Designing a minibinder against the ATP synthase epsilon subunit

A proline sits in a loop between two strands of the target, its nonpolar ring next to a sheet bearing isoleucines, leucines and several charged residues. This site belongs to F0F1 ATP synthase subunit epsilon from Marinilabiliaceae, and the sequence shown may be a single domain of that protein.

Target sequence: MDLNLEIITPQKILYSADVGLIQLPGINGSFTVLKNHAAIVSKLVKGKIRVIGKDGKESFFNCANGIFECKNNKATILLDSYKI

Starting binder, a 94-residue minibinder: DDDDDDDDDFDELLAGYDDDEKRDVKRLRRLVKREIKRFISYDVPYQPNPNNPGYNPGYTAASTEDERRRLITEMIQFAIGMLKKILILAHLKR

This is the structural model for those sequences.
């Protein structure tokens, strides 16, 4: 089972793919989620979300406020990254 | 008191949208609502896996059950706020 990530904003779905690594700006500091990570919910703070796809490609997403949930290799990031 | 994706009150918030825009916003709401529903109705006990290398702050605090309930509430409120922002953004574009 591959780790799947969706990043959702008020404007659109920013990202939807299987990934190898997700790095997130948590309230207690940056944290990393890999395949088979235990169930987690976390509030996200200002920072950058770093995503490494299965092919090794690195992507970054700005985060001002957000919520992260991951269970059974299905990860979802909800962003209030309202950007114009 | 169920906030299902067929809620007529939510459709009323979209009254000024065409059918395609309504469909897109409802899809986003449905995705977010499904994630929240999964989270708040855990059928399986919340079990951290210590073998994962990432630090997992969402359930490590002192009052884990109370903190988890607070996080779930904040997540639901955040998601509802997101959907309202989707409506506001679309309205302002008009």
């Amino acid at each position: 089972m591959d780790l799947n990530l969706e990043i959702i904003t008020p404007q659109k779905i920013l990202y939807s793919a299987d990934v190898g690594l997700i790095q997130l700006p948590g309230i207690n500091g940056s944290f990393t989620v890999l395949k088979n990570h235990a169930a987690i919910v976390s509030k996200l703070v200002k920072g950058k979300i770093r995503v490494i796809g299965k092919d090794g490609k690195e992507s970054f997403f700005n985060c001002a406020n957000g919520i992260f949930e991951c269970k059974n290799n299905k990860a979802t990031i909800l962003l209030d990254s309202y950007k114009i | 008191d169920d906030d299902d994706d067929d809620d007529d009150d939510f459709d009323e918030l979209l009254a000024g949208y065409d059918d395609d825009e309504k469909r897109d916003v409802k899809r986003l709401r449905r995705l977010v609502k499904r994630e929240i529903k999964r989270f708040i109705s855990y059928d399986v006990p919340y079990q951290p896996n210590p073998n994962n290398p990432g630090y997992n702050p969402g359930y490590t605090a002192a009052s884990t059950e109370d903190e988890r309930r607070r996080l779930i509430t904040e997540m639901i409120q955040f998601a509802i706020g997101m959907l309202k922002k989707i409506l506001i953004l679309a309205h302002l574009k008009r």

None of these binders has been made or assayed; every structure and binding effect is a prediction.

At the start, the binder meets the target mainly through two helices. Helix 2 lays R27, L28 and L31 against the target's I13 and I8, while helix 3 runs from the target's V41 to its loop proline, P10. Each design makes one swap in the baseline, the best binder so far, and is compared with it.

1. I86D makes predicted affinity far lower, and the starting binder remains the baseline. In helix 3, I86 rests against the target's P10. With aspartate there, no reliable bound arrangement emerges, so there are no new contacts to read. A likely explanation is that a carboxylate beside a proline ring gives up water without finding a polar partner.

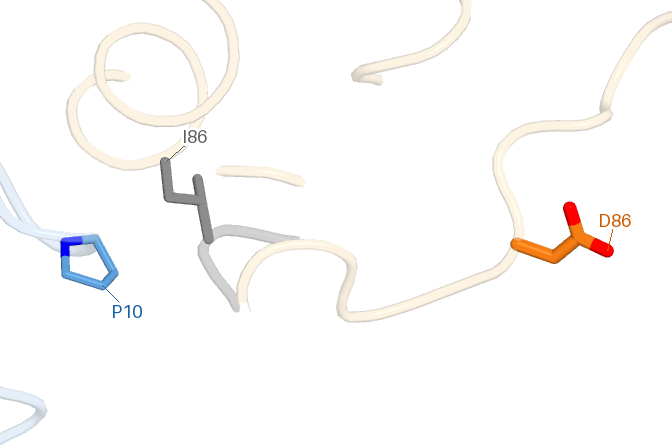
I86D laid onto the earlier pose near the target's P10, with the old side chain gray, the new one orange and target residues blue. Here and below, any dashes link polar atoms that lie close in one sampled model; the text counts only contacts that most of the models share.

2. F78L leaves predicted affinity about the same and is not kept. From helix 3, the phenylalanine covers the target's N65, G66, I67, L78, L79 and D80. Leucine loses the target's L78 and L79 but holds the rest, which suggests that a smaller hydrophobic group can serve this patch.

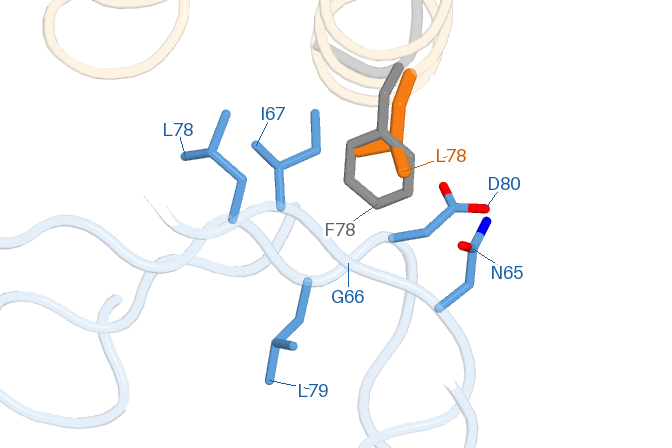
F78L with the target's N65, G66, I67, L78, L79 and D80.

3. With F39S, the binder underperforms in silico by a wide margin, so phenylalanine stays. F39, in helix 2, only grazes the target's E69, yet the serine variant cannot be docked with confidence. So faint a contact does not explain the loss. Perhaps a nonpolar side chain here supports the binder's own helix packing, which a small polar serine cannot do.

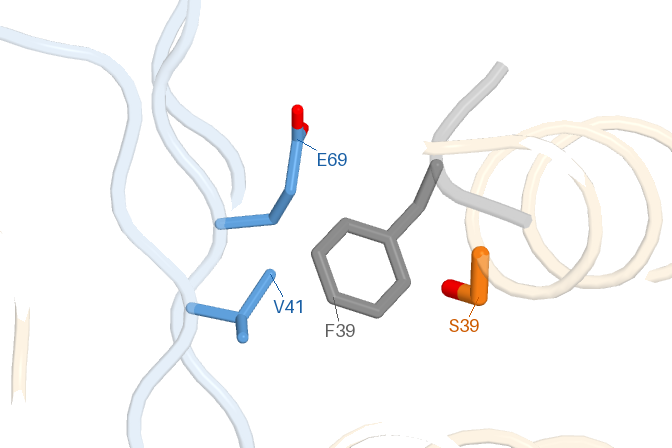
F39S laid onto the earlier pose, with the target's V41 and E69.

4. L28I is computed to be favorable and becomes the new baseline. The leucine in helix 2 lies against the target's I13, whereas isoleucine also reaches P10 and K12. The two side chains have the same size and similar hydrophobicity, so the gain probably comes from shape: branching nearer the backbone seems to suit the turn in the target's chain.

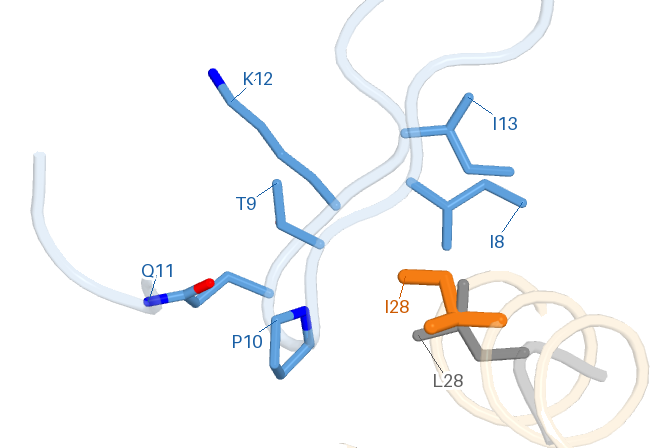
L28I beside the target's stretch from I8 to I13, including P10 and K12.

5. P57A is neutral in silico, and the baseline stands. This loop proline of the binder has no lasting contact with the target, and alanine merely brushes the target's V41. Neither the rigid ring nor the new touch appears to count for much.

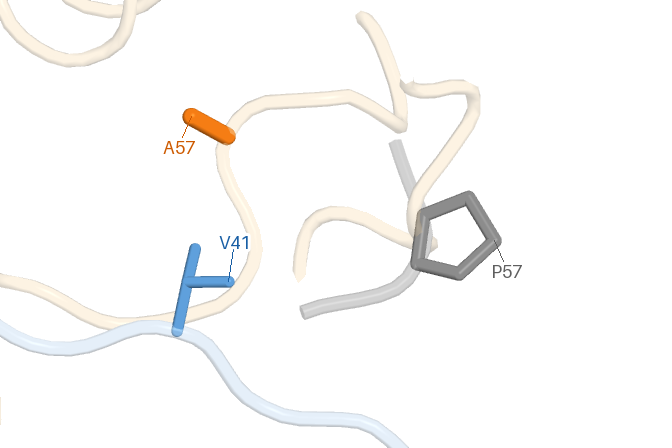
P57A near the target's V41, with the old binder laid onto the new pose.

6. For A79I, predicted affinity is lower, and the swap is dropped. The alanine in helix 3 scarcely meets the target's L78. Isoleucine packs against it, and the binder's M75 gains contact with the target's S42 and K43. Added contact alone does not account for a worse result. The bulkier side chain may crowd a tight space, and its branching is less suited to a helix than alanine's methyl group.

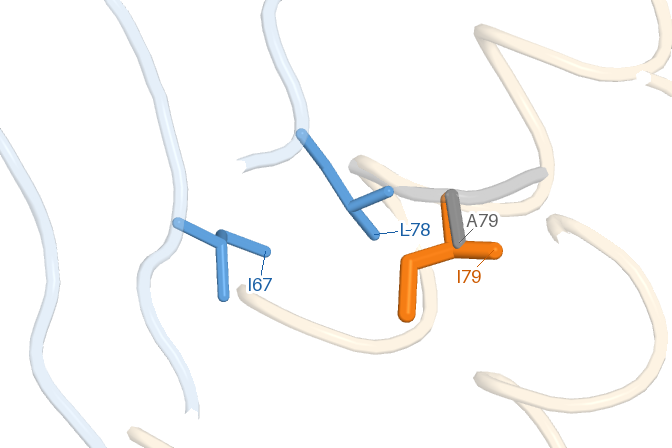
A79I with the target's I67 and L78.

7. The F39L design outperforms the baseline in silico and replaces it, carrying L28I along. In the outgoing baseline, F39 presses on the target's I67, while leucine only skims V41, I67 and E69. The gains lie elsewhere: the binder's E35, L71 and M75 now pack against the target's E69, K43 and S42, respectively. Leucine plausibly preserves the nonpolar character that serine lacks while letting both helices settle against the sheet.

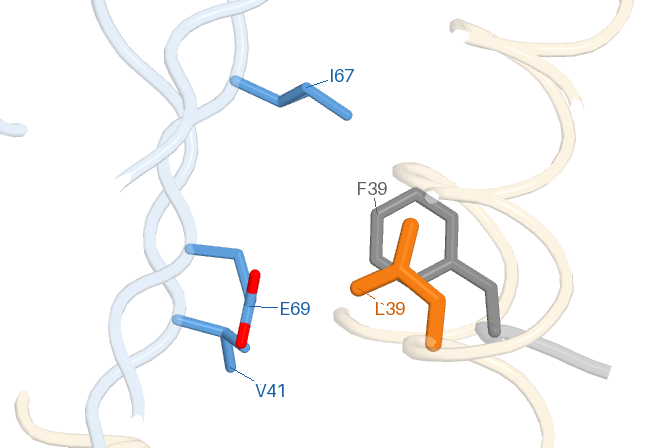
F39L with the target's V41, I67 and E69.

8. Q47G makes no appreciable difference to predicted affinity and is set aside. Neither glutamine nor glycine in this binder loop keeps contact with the target, so removing the side chain takes nothing obvious from the interface.

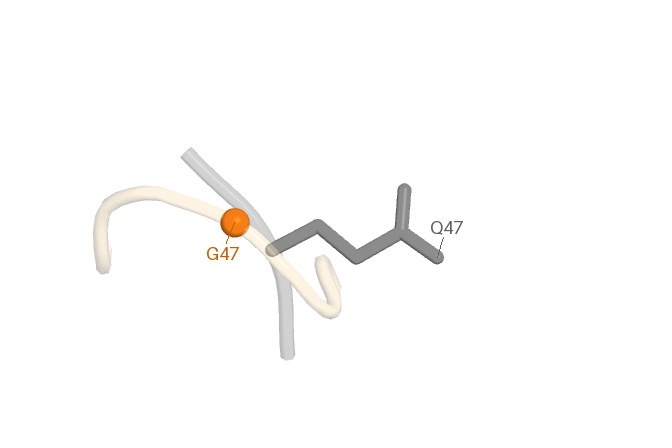
Q47G, with no target residue close enough to be drawn.

9. After M82I, predicted affinity is essentially unchanged, and methionine is retained. From helix 3, its long, flexible chain spans the target's I8, T9, P10, L78, L79 and D80. Isoleucine keeps only P10 and D80. The binder's K85 also loses its salt bridge to the target's D80, and its L89 leaves the target's Y82. The contacts do not show why these losses cost so little.

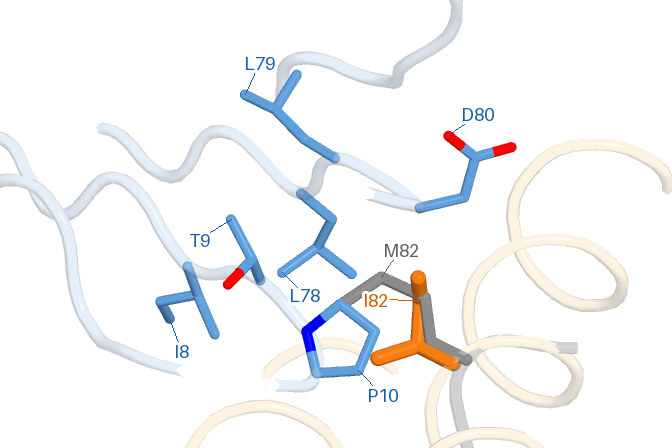
M82I with the target's I8, T9, P10, L78, L79 and D80.

10. E74Q is computed to be neutral, leaving the baseline in place. The helix 3 glutamate forms a salt bridge with the target's K43, which the uncharged glutamine only just reaches. The contact between the binder's L89 and the target's Y82 also lapses. Salt bridges open to water often contribute little, and that may be the case here.

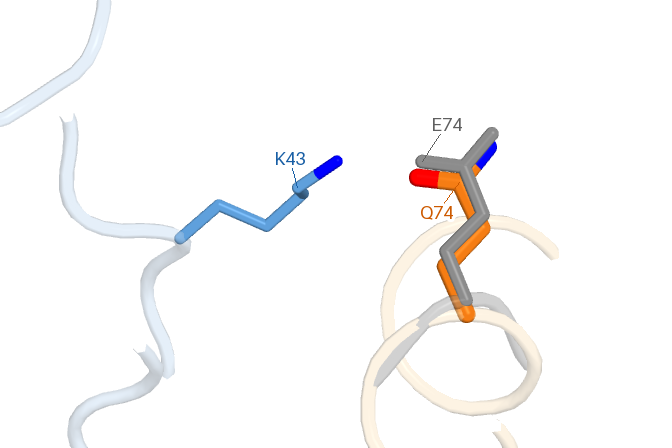
E74Q with the target's K43.

11. The E35L design performs on a par with the baseline in silico and is not adopted. In helix 2, E35 packs against the target's E69, T76 and L78 and hydrogen bonds to T76, but its negative charge lies close to that of E69. Leucine removes both the like charge and the hydrogen bond, resting on the target's I67, E69 and L78. Among other shifts, the binder's Y59 gains the target's I40, while its R34 loses a salt bridge to the target's E6. The gains and losses may simply cancel.

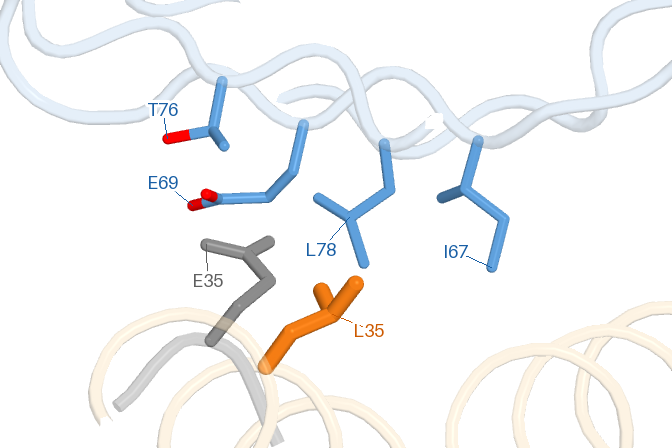
E35L with the target's I67, E69, T76 and L78.

12. L39I holds predicted affinity roughly level, so leucine stays. Leucine's light touches on the target's V41, I67 and E69 shrink to one on I67. The binder's R38 now packs against the target's E69, and its L89 loses the target's Y82. Taken with the serine and phenylalanine results, this suggests that position 39 prefers a medium-sized aliphatic group, whichever way it branches.

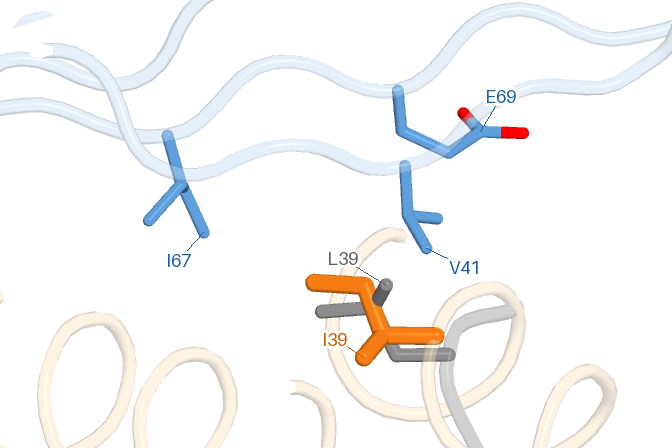
L39I with the target's V41, I67 and E69.

13. L31V neither raises nor lowers predicted affinity noticeably and is not carried forward. Both side chains reach from helix 2 to the target's I8, so the shorter valine apparently supplies enough nonpolar surface. A hydrogen bond from the binder's K85 to the backbone of the target's D80 disappears without evident cost.

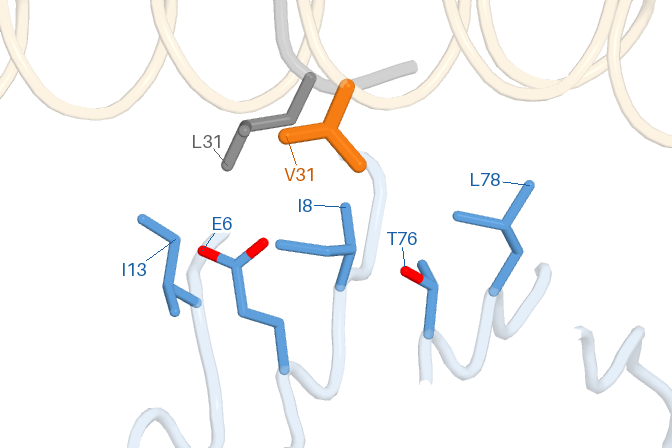
L31V with the target's E6, I8, I13, T76 and L78.

14. With A61P, the computed result matches the baseline, which is kept. This binder loop position has no persistent target contact with either residue. Proline restricts the backbone, but the loop seems to tolerate that.

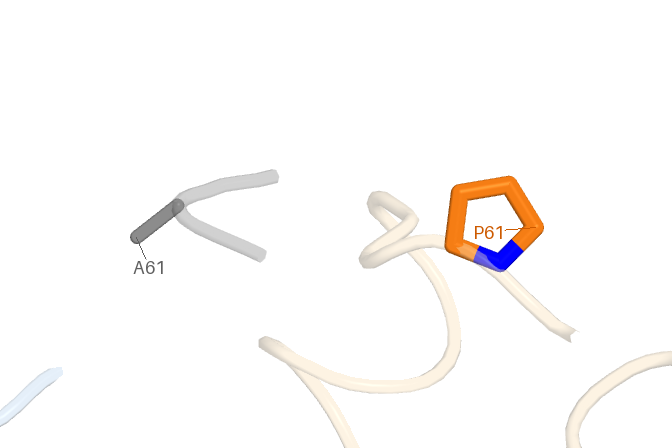
A61P, with the old binder laid onto the new pose and no target residue near enough to draw.

15. Y42L comes out about even in silico, and tyrosine remains. From helix 2, Y42 hydrogen bonds to the backbone of the target's I40 and leans on V41. Leucine gives up both and meets the target's E69 instead, while the binder's L89 again loses the target's Y82. The tyrosine's hydrogen bond therefore looks dispensable, perhaps because water can replace it.

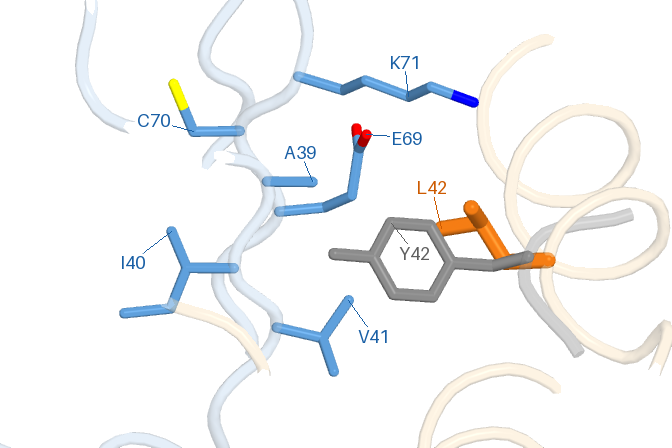
Y42L with the target's A39, I40, V41, E69, C70 and K71.

16. I28Y is computed to be strongly unfavorable and is rejected. In the baseline, I28 nestles against the target's I8, P10, K12 and I13. Tyrosine instead lies on the target's I8, T9, P10 and L78 and hydrogen bonds to the backbone of L79, and the whole binder shifts. Binder R27 loses target I13, binder R34 loses its salt bridge to target E6, and binder E35 leaves target T76. The binder's R38 also ends up near a like charge, the target's K71. The ring is probably too large for the space that leucine and isoleucine occupy, and a new hydrogen bond does not make up for the displacement.

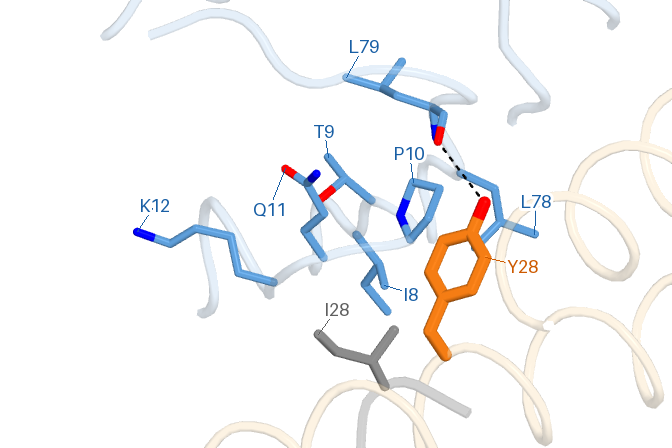
I28Y with the target's I8, T9, P10, Q11, K12, L78 and L79.

The best design overall is L28I+F39L. Its predicted affinity is far higher than that of the starting binder, and its interface is modelled with confidence.

Final binder: DDDDDDDDDFDELLAGYDDDEKRDVKRIRRLVKREIKRLISYDVPYQPNPNNPGYNPGYTAASTEDERRRLITEMIQFAIGMLKKILILAHLKR

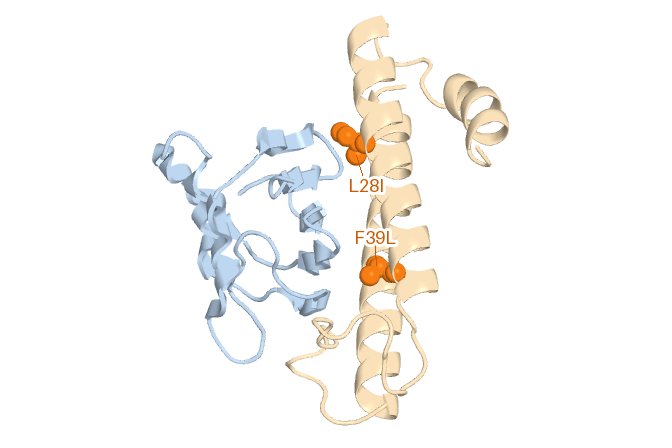
The final complex, with the target pale blue, the binder pale orange and the side chains that differ from the start as orange spheres.

For this target, the predictions favor well-fitted nonpolar side chains around its P10 loop and across the neighboring sheet. Binder position 28 does best with isoleucine, against the target's I8, P10, K12 and I13, and binder position 86 is better left as isoleucine on P10. Position 39 favors leucine or isoleucine despite its light contact, and position 79 prefers alanine to isoleucine.

Binder F78 and M82 provide broad cover around the target's L78, L79 and D80, and binder L31 covers the target's I8. Each accepts the smaller or shorter hydrophobic replacement tried. The polar contacts of binder E35, Y42 and E74 can each be given up with little predicted effect, and loop positions 47, 57 and 61 tolerate their swaps.

The predictions argue against a negative charge at binder position 86, a small polar residue at 39, a large aromatic ring at 28 and branched bulk at 79. They favor a side chain that fits its space over one that merely adds contacts.